The target is a phage protein from Bacillota, or possibly one domain of it.

Target sequence: MEVEKVLIIDELAQDFMHTPKVEQRGRDYILMFDFESESGSYEWTGITFKDVAKYRHTPDNMVNEDMLKAYNAVGIVKMSNWLKEESPIKNDKTYYNHYLIYFDGFGAYEFLGTNFIKGLNL

Starting antibody Fv, numbered sequentially along each chain: VH: EVQLVESGGGLVQPGGSLRLSCAASGFTFSDYIIHWVRQAPGKGLEWVASIKINNGIASYADSVKGRFTISADTSKNTAYLQMNSLRAEDTAVYYCARFPRPYLGLDKKDYWGQGTLVTVSS VL: DIQMTQSPSSLSASVGDRVTITCRASQSISKDVAWYQQKPGKAPKLLIYSARKLQSGVPSRFSGSRSGTDFTLTISSLQPEDFATYYCQQSDALPVTFGQGTKVEIK

A model of the two together, with the target as the first chain:
Amino acid sequence: MEVEKVLIIDELAQDFMHTPKVEQRGRDYILMFDFESESGSYEWTGITFKDVAKYRHTPDNMVNEDMLKAYNAVGIVKMSNWLKEESPIKNDKTYYNHYLIYFDGFGAYEFLGTNFIKGLNL
Amino acid sequence: EVQLVESGGGLVQPGGSLRLSCAASGFTFSDYIIHWVRQAPGKGLEWVASIKINNGIASYADSVKGRFTISADTSKNTAYLQMNSLRAEDTAVYYCARFPRPYLGLDKKDYWGQGTLVTVSS
Amino acid sequence: DIQMTQSPSSLSASVGDRVTITCRASQSISKDVAWYQQKPGKAPKLLIYSARKLQSGVPSRFSGSRSGTDFTLTISSLQPEDFATYYCQQSDALPVTFGQGTKVEIK
């Protein structure tokens, strides 16, 4: 399984106090996580994945070597079997990606979606 | 109190084998990643291998891949470095280390063993 | 692999001088960069983690900073006990890599 880092996320290289949280908002999923800011206080940020067909979480003790390749980043899984198997239904030119984010200690979070935006869109 | 103690170093012929041990105490072993770092006489630090204890995933520097194997025995709180097909350039002090993991409020300190000398010489 | 190019390889300075050591990453990486001090015959000791965060028990004269791919360790007023070799380290990606080291000598 080949993983390409598509966005480096400095907040992932910081201390986390809480388990990452996932909320569904319509067709979108918001992955939220805290981090230790420069001042030492804990702040929240997130990533919104657009038009998500499927979501899954793998606990940290169940991750595989390939999932670790997304460390400190949003990754795209190339030639994804999961994306191929799910074959999201389409009637247009919408491209789906298999997104992967690894949180050391909390495991892997994966989304079959069309795009992502860094930041909280609450 | 956190301690890491290496053992198993010594003099070995080229092509020979050694097994290093890293006995850990004072922390929950399965929560961490154990690293081996070596330093040749008069040279800088070189990362050799790591193991994610909670699931056994191992990683290696290219210089040792295929020759060295890192493993762990959680029942003994001990990590191992099996070194095969040793070469003169493997001569070094070998440290085991626990790098900081600054999330979940875990201890942010690094811990290193005292080092064990491996000499590869005919 | 991510190379950490550390400079200078050595320097001489007087007590009280400001000392600056730089590591450049070979590509864009996160803030997962550390600085270590090592004295002869001893294991390395962590000074700075996450590019800028001072480890507990380390004197405040040590500081770290980042500008793009350049990471810097600064000693604001060099003390006799700071005579050592310093290494940067990235843990952003495997393999973990260290800079080549900077030997700090007191004049």

All structures and outcomes here are computed predictions, and none has been checked by experiment.

The starting Fv serves as the template, the best design so far. The first design puts tryptophan in place of VL Ile29, which only grazes target Ile8. With this swap, binding is predicted to be far poorer. No reliable complex emerges, and the swap is dropped. Position 29 commonly points inward to anchor CDR-L1, so a bulky indole may distort the loop.

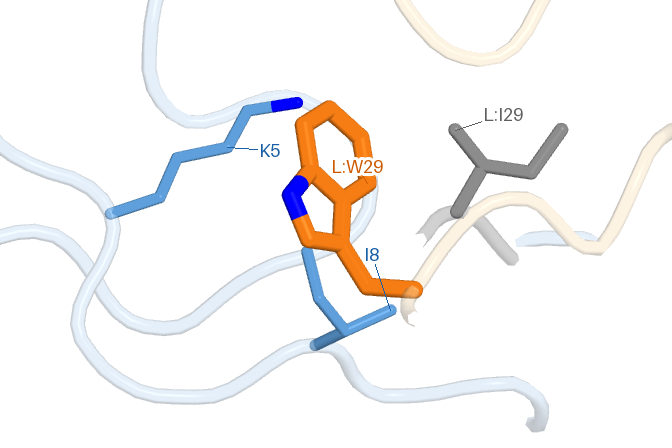
Tryptophan in place of VL Ile29, overlaid on the template pose near target Lys5 and Ile8, with the old side chain gray, the new one orange and target residues blue. Each close-up shows one of several predicted models, with close polar atoms joined by dashes; the text follows the consensus of the predictions, so the two can differ.

The next design has asparagine in place of VH Lys52, tyrosine in place of VL Lys31 and threonine in place of VL Arg52. VH Lys52 forms a salt bridge with target Asp60 and rests against Leu68. Both VL residues pair with target Glu38, and Lys31 also holds Asp10 through its backbone. The variant is predicted to bind much worse and has no dependable pose. Removing so much positive charge opposite an acidic surface may be responsible, though no single swap can be blamed.

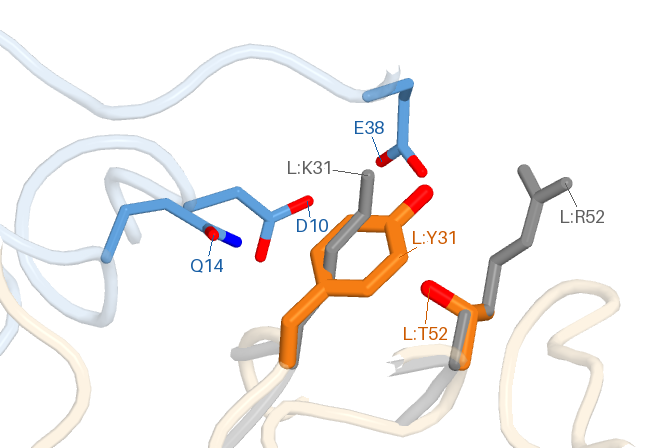
Tyrosine at VL 31 and threonine at VL 52, overlaid on the template pose near target Asp10, Gln14 and Glu38.

Serine in place of VH Asn54 is combined with leucine in place of VL Ile29. Asn54 hydrogen-bonds to target Asp60 and lies against Asn61, while Ile29 skims Ile8. Predicted binding is on par with the template, which is kept. Both new residues make only faint contact, but VH Lys52 gains a salt bridge to target Asp104, and VH Asn55 moves its hydrogen bond from the target's Val63 backbone to that of Asp60. These neighbors may compensate for Asn54.

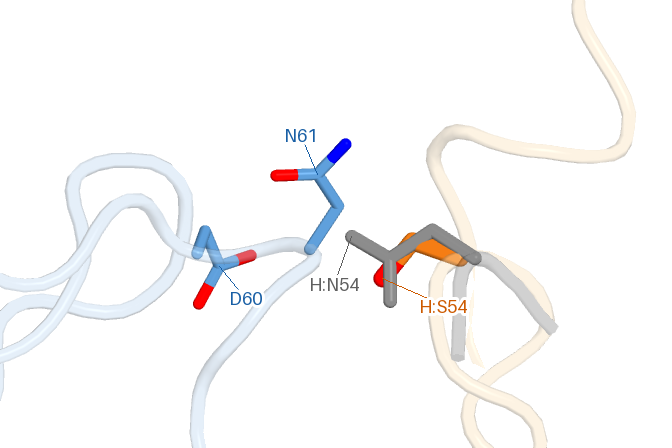
Serine in place of VH Asn54, with target Asp60 and Asn61.

Leucine in place of VL Asp92 alters a residue that holds target Lys5 by a salt bridge and a backbone hydrogen bond, and also hydrogen-bonds to Asn72. This binder is expected to engage the target far less tightly than the template. Its placement is uncertain, probably because a hydrocarbon side chain offers these polar partners neither charge nor hydrogen bonds.

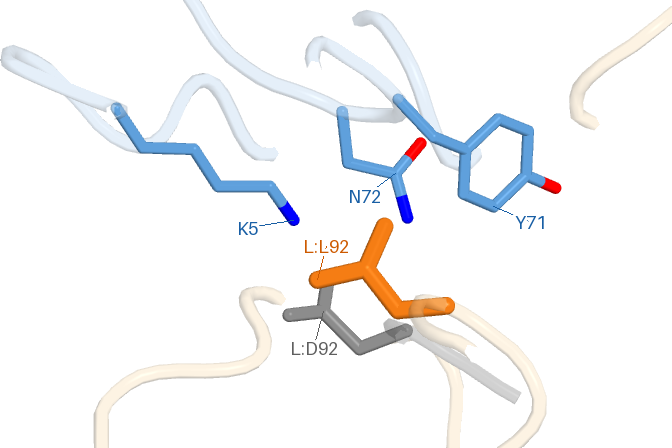
Leucine in place of VL Asp92, overlaid on the template pose near target Lys5, Tyr71 and Asn72.

Another design has histidine in place of VH Arg101 and threonine in place of VL Asp92, which form salt bridges with target Asp104 and Lys5, respectively. If both swaps are applied, predicted binding goes down. His101 scarcely reaches Asp104, and Thr92 keeps only the backbone bond to Lys5. The lost ion pairs are the likely cost, although their shares cannot be separated.

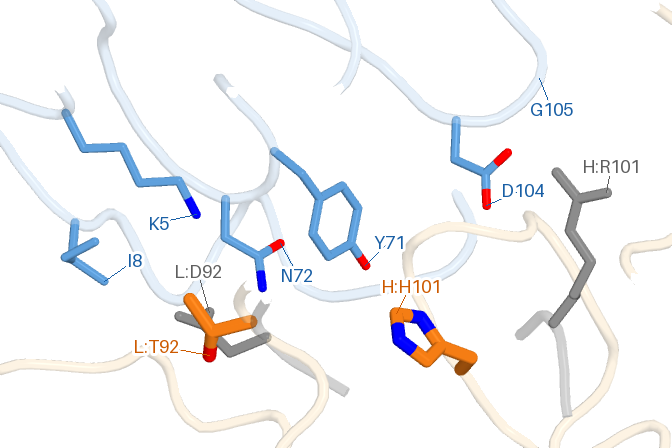
Histidine at VH 101 and threonine at VL 92, with target residues including Lys5, Asn72 and Asp104.

Alanine in place of VH Lys52, valine in place of VL Ile29 and threonine in place of VL Arg52 come next. The old residues respectively pair with target Asp60, brush Ile8 and pair with Glu38. Binding is expected to be far poorer, and the complex is not reliably modelled. Loss of the same basic residues as in an earlier design suggests that at least one of them matters.

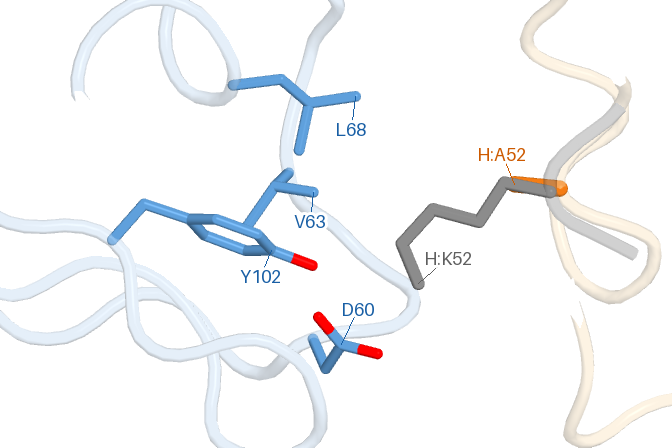
Alanine in place of VH Lys52, overlaid on the template pose near target Asp60, Val63, Leu68 and Tyr102.

Isoleucine in place of VH Arg101 accompanies glutamate in place of VL Lys31. Arg101 pairs with target Asp104, and Lys31 engages Asp10 and Glu38. The binder is predicted to fare much worse, with no credible docking. Isoleucine cannot form a salt bridge, and glutamate would face like charges, so either could contribute.

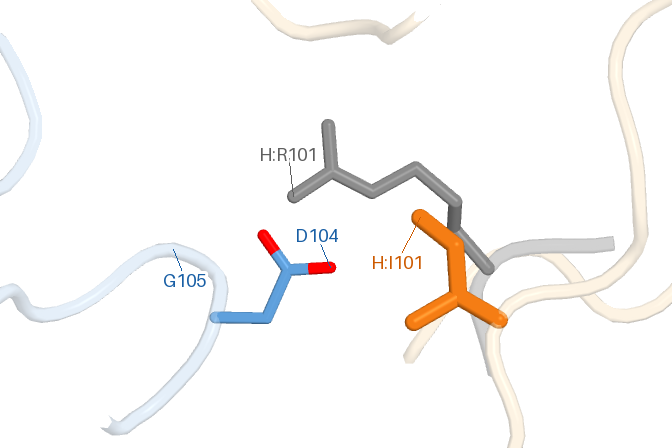
Isoleucine in place of VH Arg101, overlaid on the template pose near target Asp104 and Gly105.

The following design has threonine in place of VH Asn54, lysine in place of VH Pro102 and arginine in place of VL Lys53. Asn54 contacts target Asp60 and Asn61, Pro102 lies against Asp15 with a backbone hydrogen bond, and Lys53 engages Gln14 and Glu36. Binding is assessed as stronger in the prediction, and this design becomes the template. Lys102 stretches along target Ala13 and Gln14 to hydrogen-bond with Tyr71. Arg53 keeps the Glu36 salt bridge and reaches the target's Ser37 backbone. Thr54 contributes little directly, while VH Lys52 adds target Tyr102 and Asp104. The reach of the new basic side chains may explain the gain, but neither is tested alone.

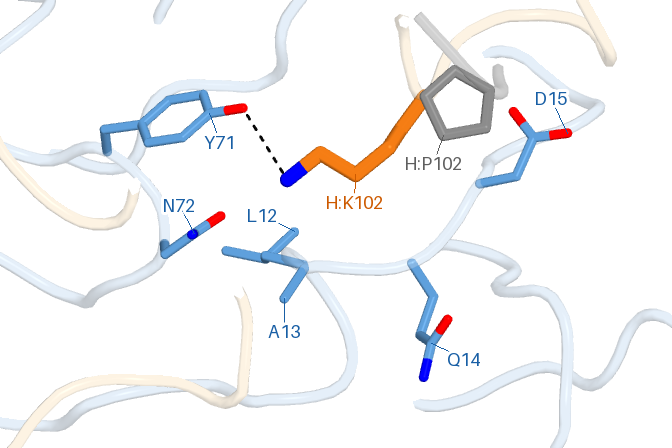
Lysine in place of VH Pro102, with target residues including Ala13, Gln14, Asp15 and Tyr71.

Within VL, asparagine goes in place of both Ser30 and Asp32, and aspartate in place of Ala93. Ser30 and Asp32 hydrogen-bond to target Asn72, Asp32 also meets Ala13, and Ala93 grazes Lys5. This binder is modelled as engaging far less tightly than the template. Asn30 bonds to the target's Ile9 backbone, Asn32 to Tyr71, and Asp93 pairs with Lys5. However, the Asn72 hydrogen bonds from positions 30 and 32 disappear, as do the backbone bonds from VL Lys31 to target Asp10 and VL Asp92 to target Lys5. The new contacts apparently fail to replace the old network.

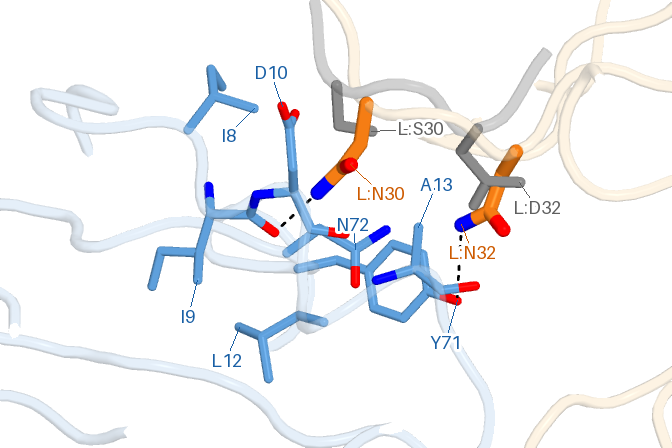
Asparagine at VL 30 and 32, with target residues including Ile9, Asp10, Ala13, Tyr71 and Asn72.

Histidine in place of VH Ile57 is paired with isoleucine in place of VL Ser28. Ile57 covers target Val63, Asn64, Glu65 and Leu68, whereas Ser28 hardly meets Ile8. With these swaps, predicted binding falls. His57 bonds to the Val63 backbone and touches Asn64 but leaves Glu65 and Leu68, and VH Lys52 loses target Asp104. Ile28 stays peripheral, so reduced nonpolar coverage at VH 57 is the likelier cause.

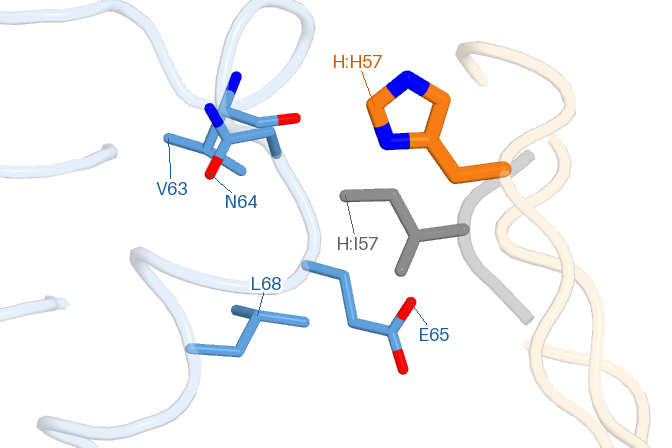
Histidine in place of VH Ile57, with target Val63, Asn64, Glu65 and Leu68.

A further design has serine in place of VH Lys102, leucine in place of VL Ser30 and proline in place of VL Arg53. The old residues respectively contact target Ala13, Gln14 and Tyr71; Asn72; and Glu36 and Ser37. Computed binding is much poorer, and no trustworthy pose is found. Polar anchors are removed across several loops at once, and proline may also strain CDR-L2.

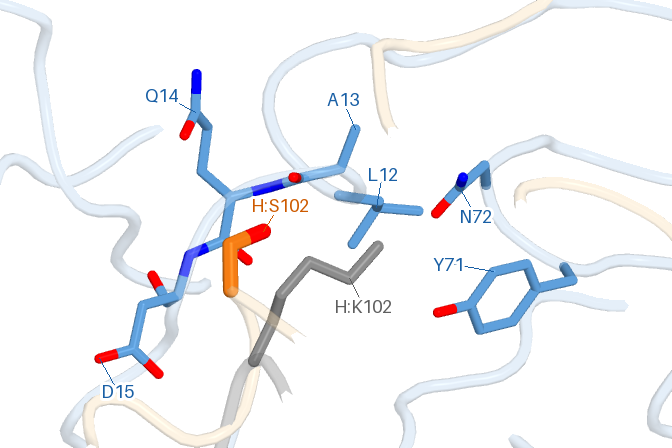
Serine in place of VH Lys102, overlaid on the template pose near target residues including Ala13, Gln14 and Tyr71.

Tyrosine in place of VH Lys52 comes with leucine in place of both VL Asp32 and VL Arg53. Lys52 engages target Asp60, Tyr102 and Asp104, Asp32 contacts Ala13 and Asn72, and Arg53 holds Glu36 and Ser37. The variant is predicted to bind worse than the template. Tyr52 settles against target Leu68 and Leu32 against Tyr71, while Leu53 only skims Glu38. Nonpolar contact seems an inadequate substitute for the salt bridges and hydrogen bonds surrendered.

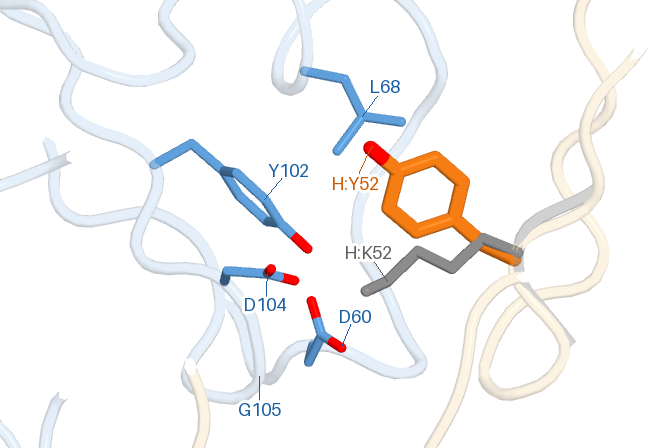
Tyrosine in place of VH Lys52, with target residues including Asp60, Leu68, Tyr102 and Asp104.

Glycine in place of VL Ser91 removes a side chain that only brushes target Tyr71. Computed binding is about level with the template, which is retained. Gly91 sits loosely near target Tyr71 and Asn72, suggesting that the serine hydroxyl adds little.

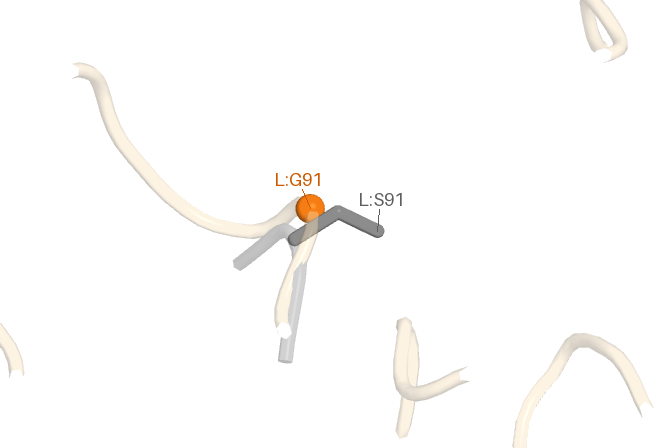
Glycine in place of VL Ser91, with no target residue close enough to be drawn.

Proline in place of VH Leu104 is combined with threonine in place of VL Arg52. Leu104 makes a backbone hydrogen bond with target Phe16 and lies against Met17 and Phe106, while Arg52 pairs with Glu38. This binder is predicted to engage more tightly and becomes the template. Pro104 lacks the backbone donor but nestles against Phe16, Met17 and Phe106, and Thr52 scarcely contacts Glu38. VH Lys102 gains contact with target Asp15, while VH Tyr103 loses its backbone bond to that residue. A rigid ring on a hydrophobic patch may be the advantage, though the swaps are not separated. The Glu38 salt bridge from VL 52 appears dispensable here, which points toward the other swaps in the earlier Thr52 designs, both of which removed VH Lys52.

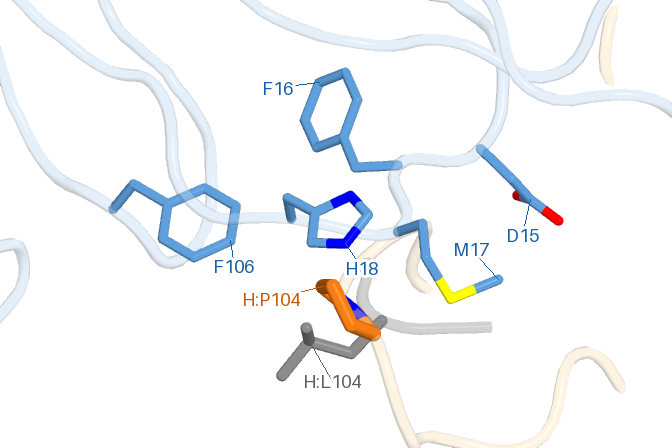
Proline in place of VH Leu104, with target Asp15, Phe16, Met17, His18 and Phe106.

Glutamate in place of VH Lys108 changes a residue lying against target Asp15. With this swap, expected binding drops sharply. Glu108 brings its carboxylate close to that of Asp15, and repulsion is the probable reason the template remains ahead.

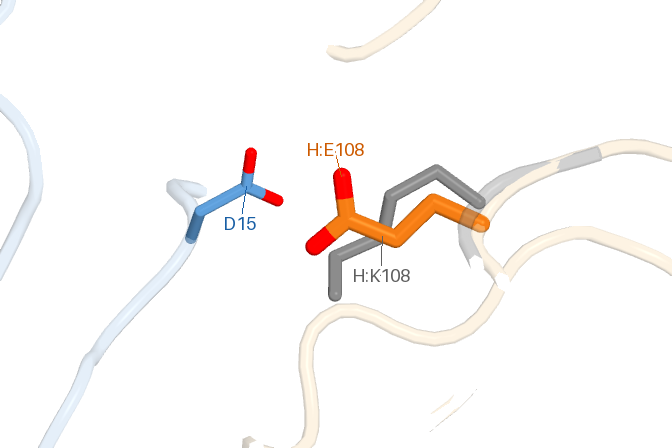
Glutamate in place of VH Lys108, with target Asp15.

Arginine in place of VL Ser30 replaces a small residue that touches and hydrogen-bonds to target Asn72. Binding is predicted to be far poorer, and the pose becomes unreliable. Despite the acidic target residues nearby, this site may lack room for a long side chain. That would also fit the poor designs containing asparagine or leucine here.

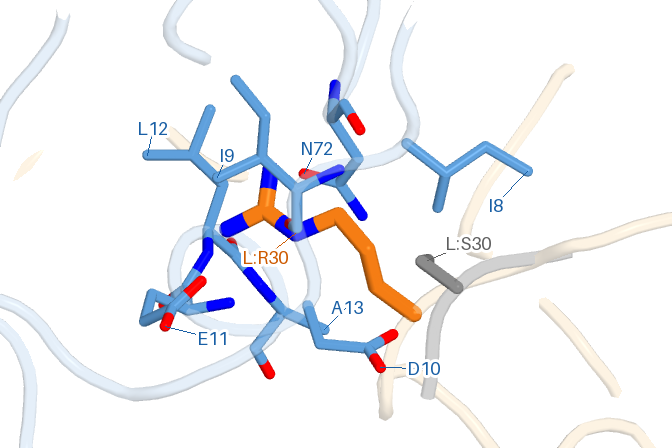
Arginine in place of VL Ser30, overlaid on the template pose near target residues including Ile8, Asp10, Glu11 and Asn72.

Glycine in place of VH Tyr103 removes a ring that rests on target Gly105 and Phe106. The variant is predicted to bind better and becomes the template. Gly103 restores the backbone hydrogen bond to target Asp15. Its flexibility probably lets the loop, now with proline next door, adopt a geometry worth more than the lost aromatic contact.

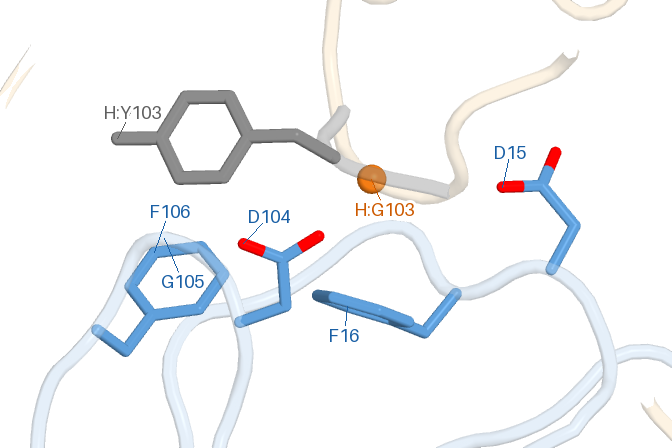
Glycine in place of VH Tyr103, with target Asp15, Phe16, Asp104, Gly105 and Phe106.

This last template is the best design overall, with a confidently modelled interface and predicted binding far better than the start. It carries VH Thr54, Lys102, Gly103 and Pro104, together with VL Thr52 and Arg53.

Final sequence: VH: EVQLVESGGGLVQPGGSLRLSCAASGFTFSDYIIHWVRQAPGKGLEWVASIKITNGIASYADSVKGRFTISADTSKNTAYLQMNSLRAEDTAVYYCARFPRKGPGLDKKDYWGQGTLVTVSS VL: DIQMTQSPSSLSASVGDRVTITCRASQSISKDVAWYQQKPGKAPKLLIYSATRLQSGVPSRFSGSRSGTDFTLTISSLQPEDFATYYCQQSDALPVTFGQGTKVEIK

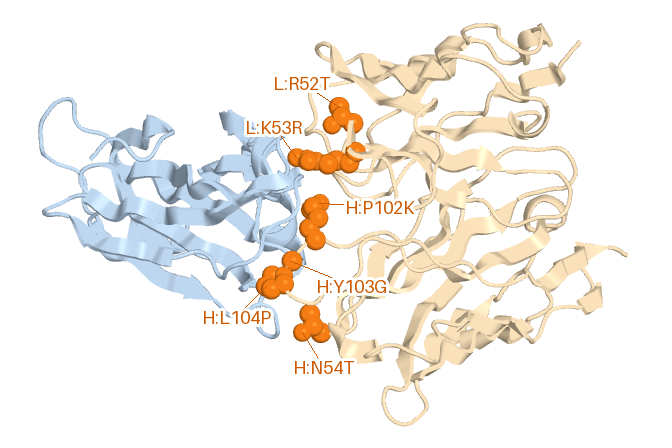
The final complex, with the target pale blue, the binder pale orange and side chains that differ from the start as orange spheres.

The predictions favor basic side chains opposite the target's acidic residues: VH Lys52 at Asp60 and Asp104, VH Arg101 at Asp104, VH Lys108 at Asp15, VL Arg53 at Glu36, and VL Lys31 and Arg66 at Asp10. Target Lys5 calls for the opposite charge, supplied by VL Asp92. Around target Tyr71 and Asn72, the preferred partners are the compact, polar VL Ser30 and Asp32 and the long VH Lys102. Nonpolar side chains suit VH 57, against target Val63 and Leu68, and VH 104, where proline meets target Phe16, Met17 and Phe106. Beside that proline, glycine at VH 103 lets the backbone reach target Asp15.

VH 54, VL 52 and VL 91 appear more forgiving. The predictions disfavor bulk at VL 29 or 30, an acid at VH 108 and leucine at VL 92, each of which is costly alone. They also disfavor removing several salt bridges together, although those designs leave the importance of each individual pair uncertain.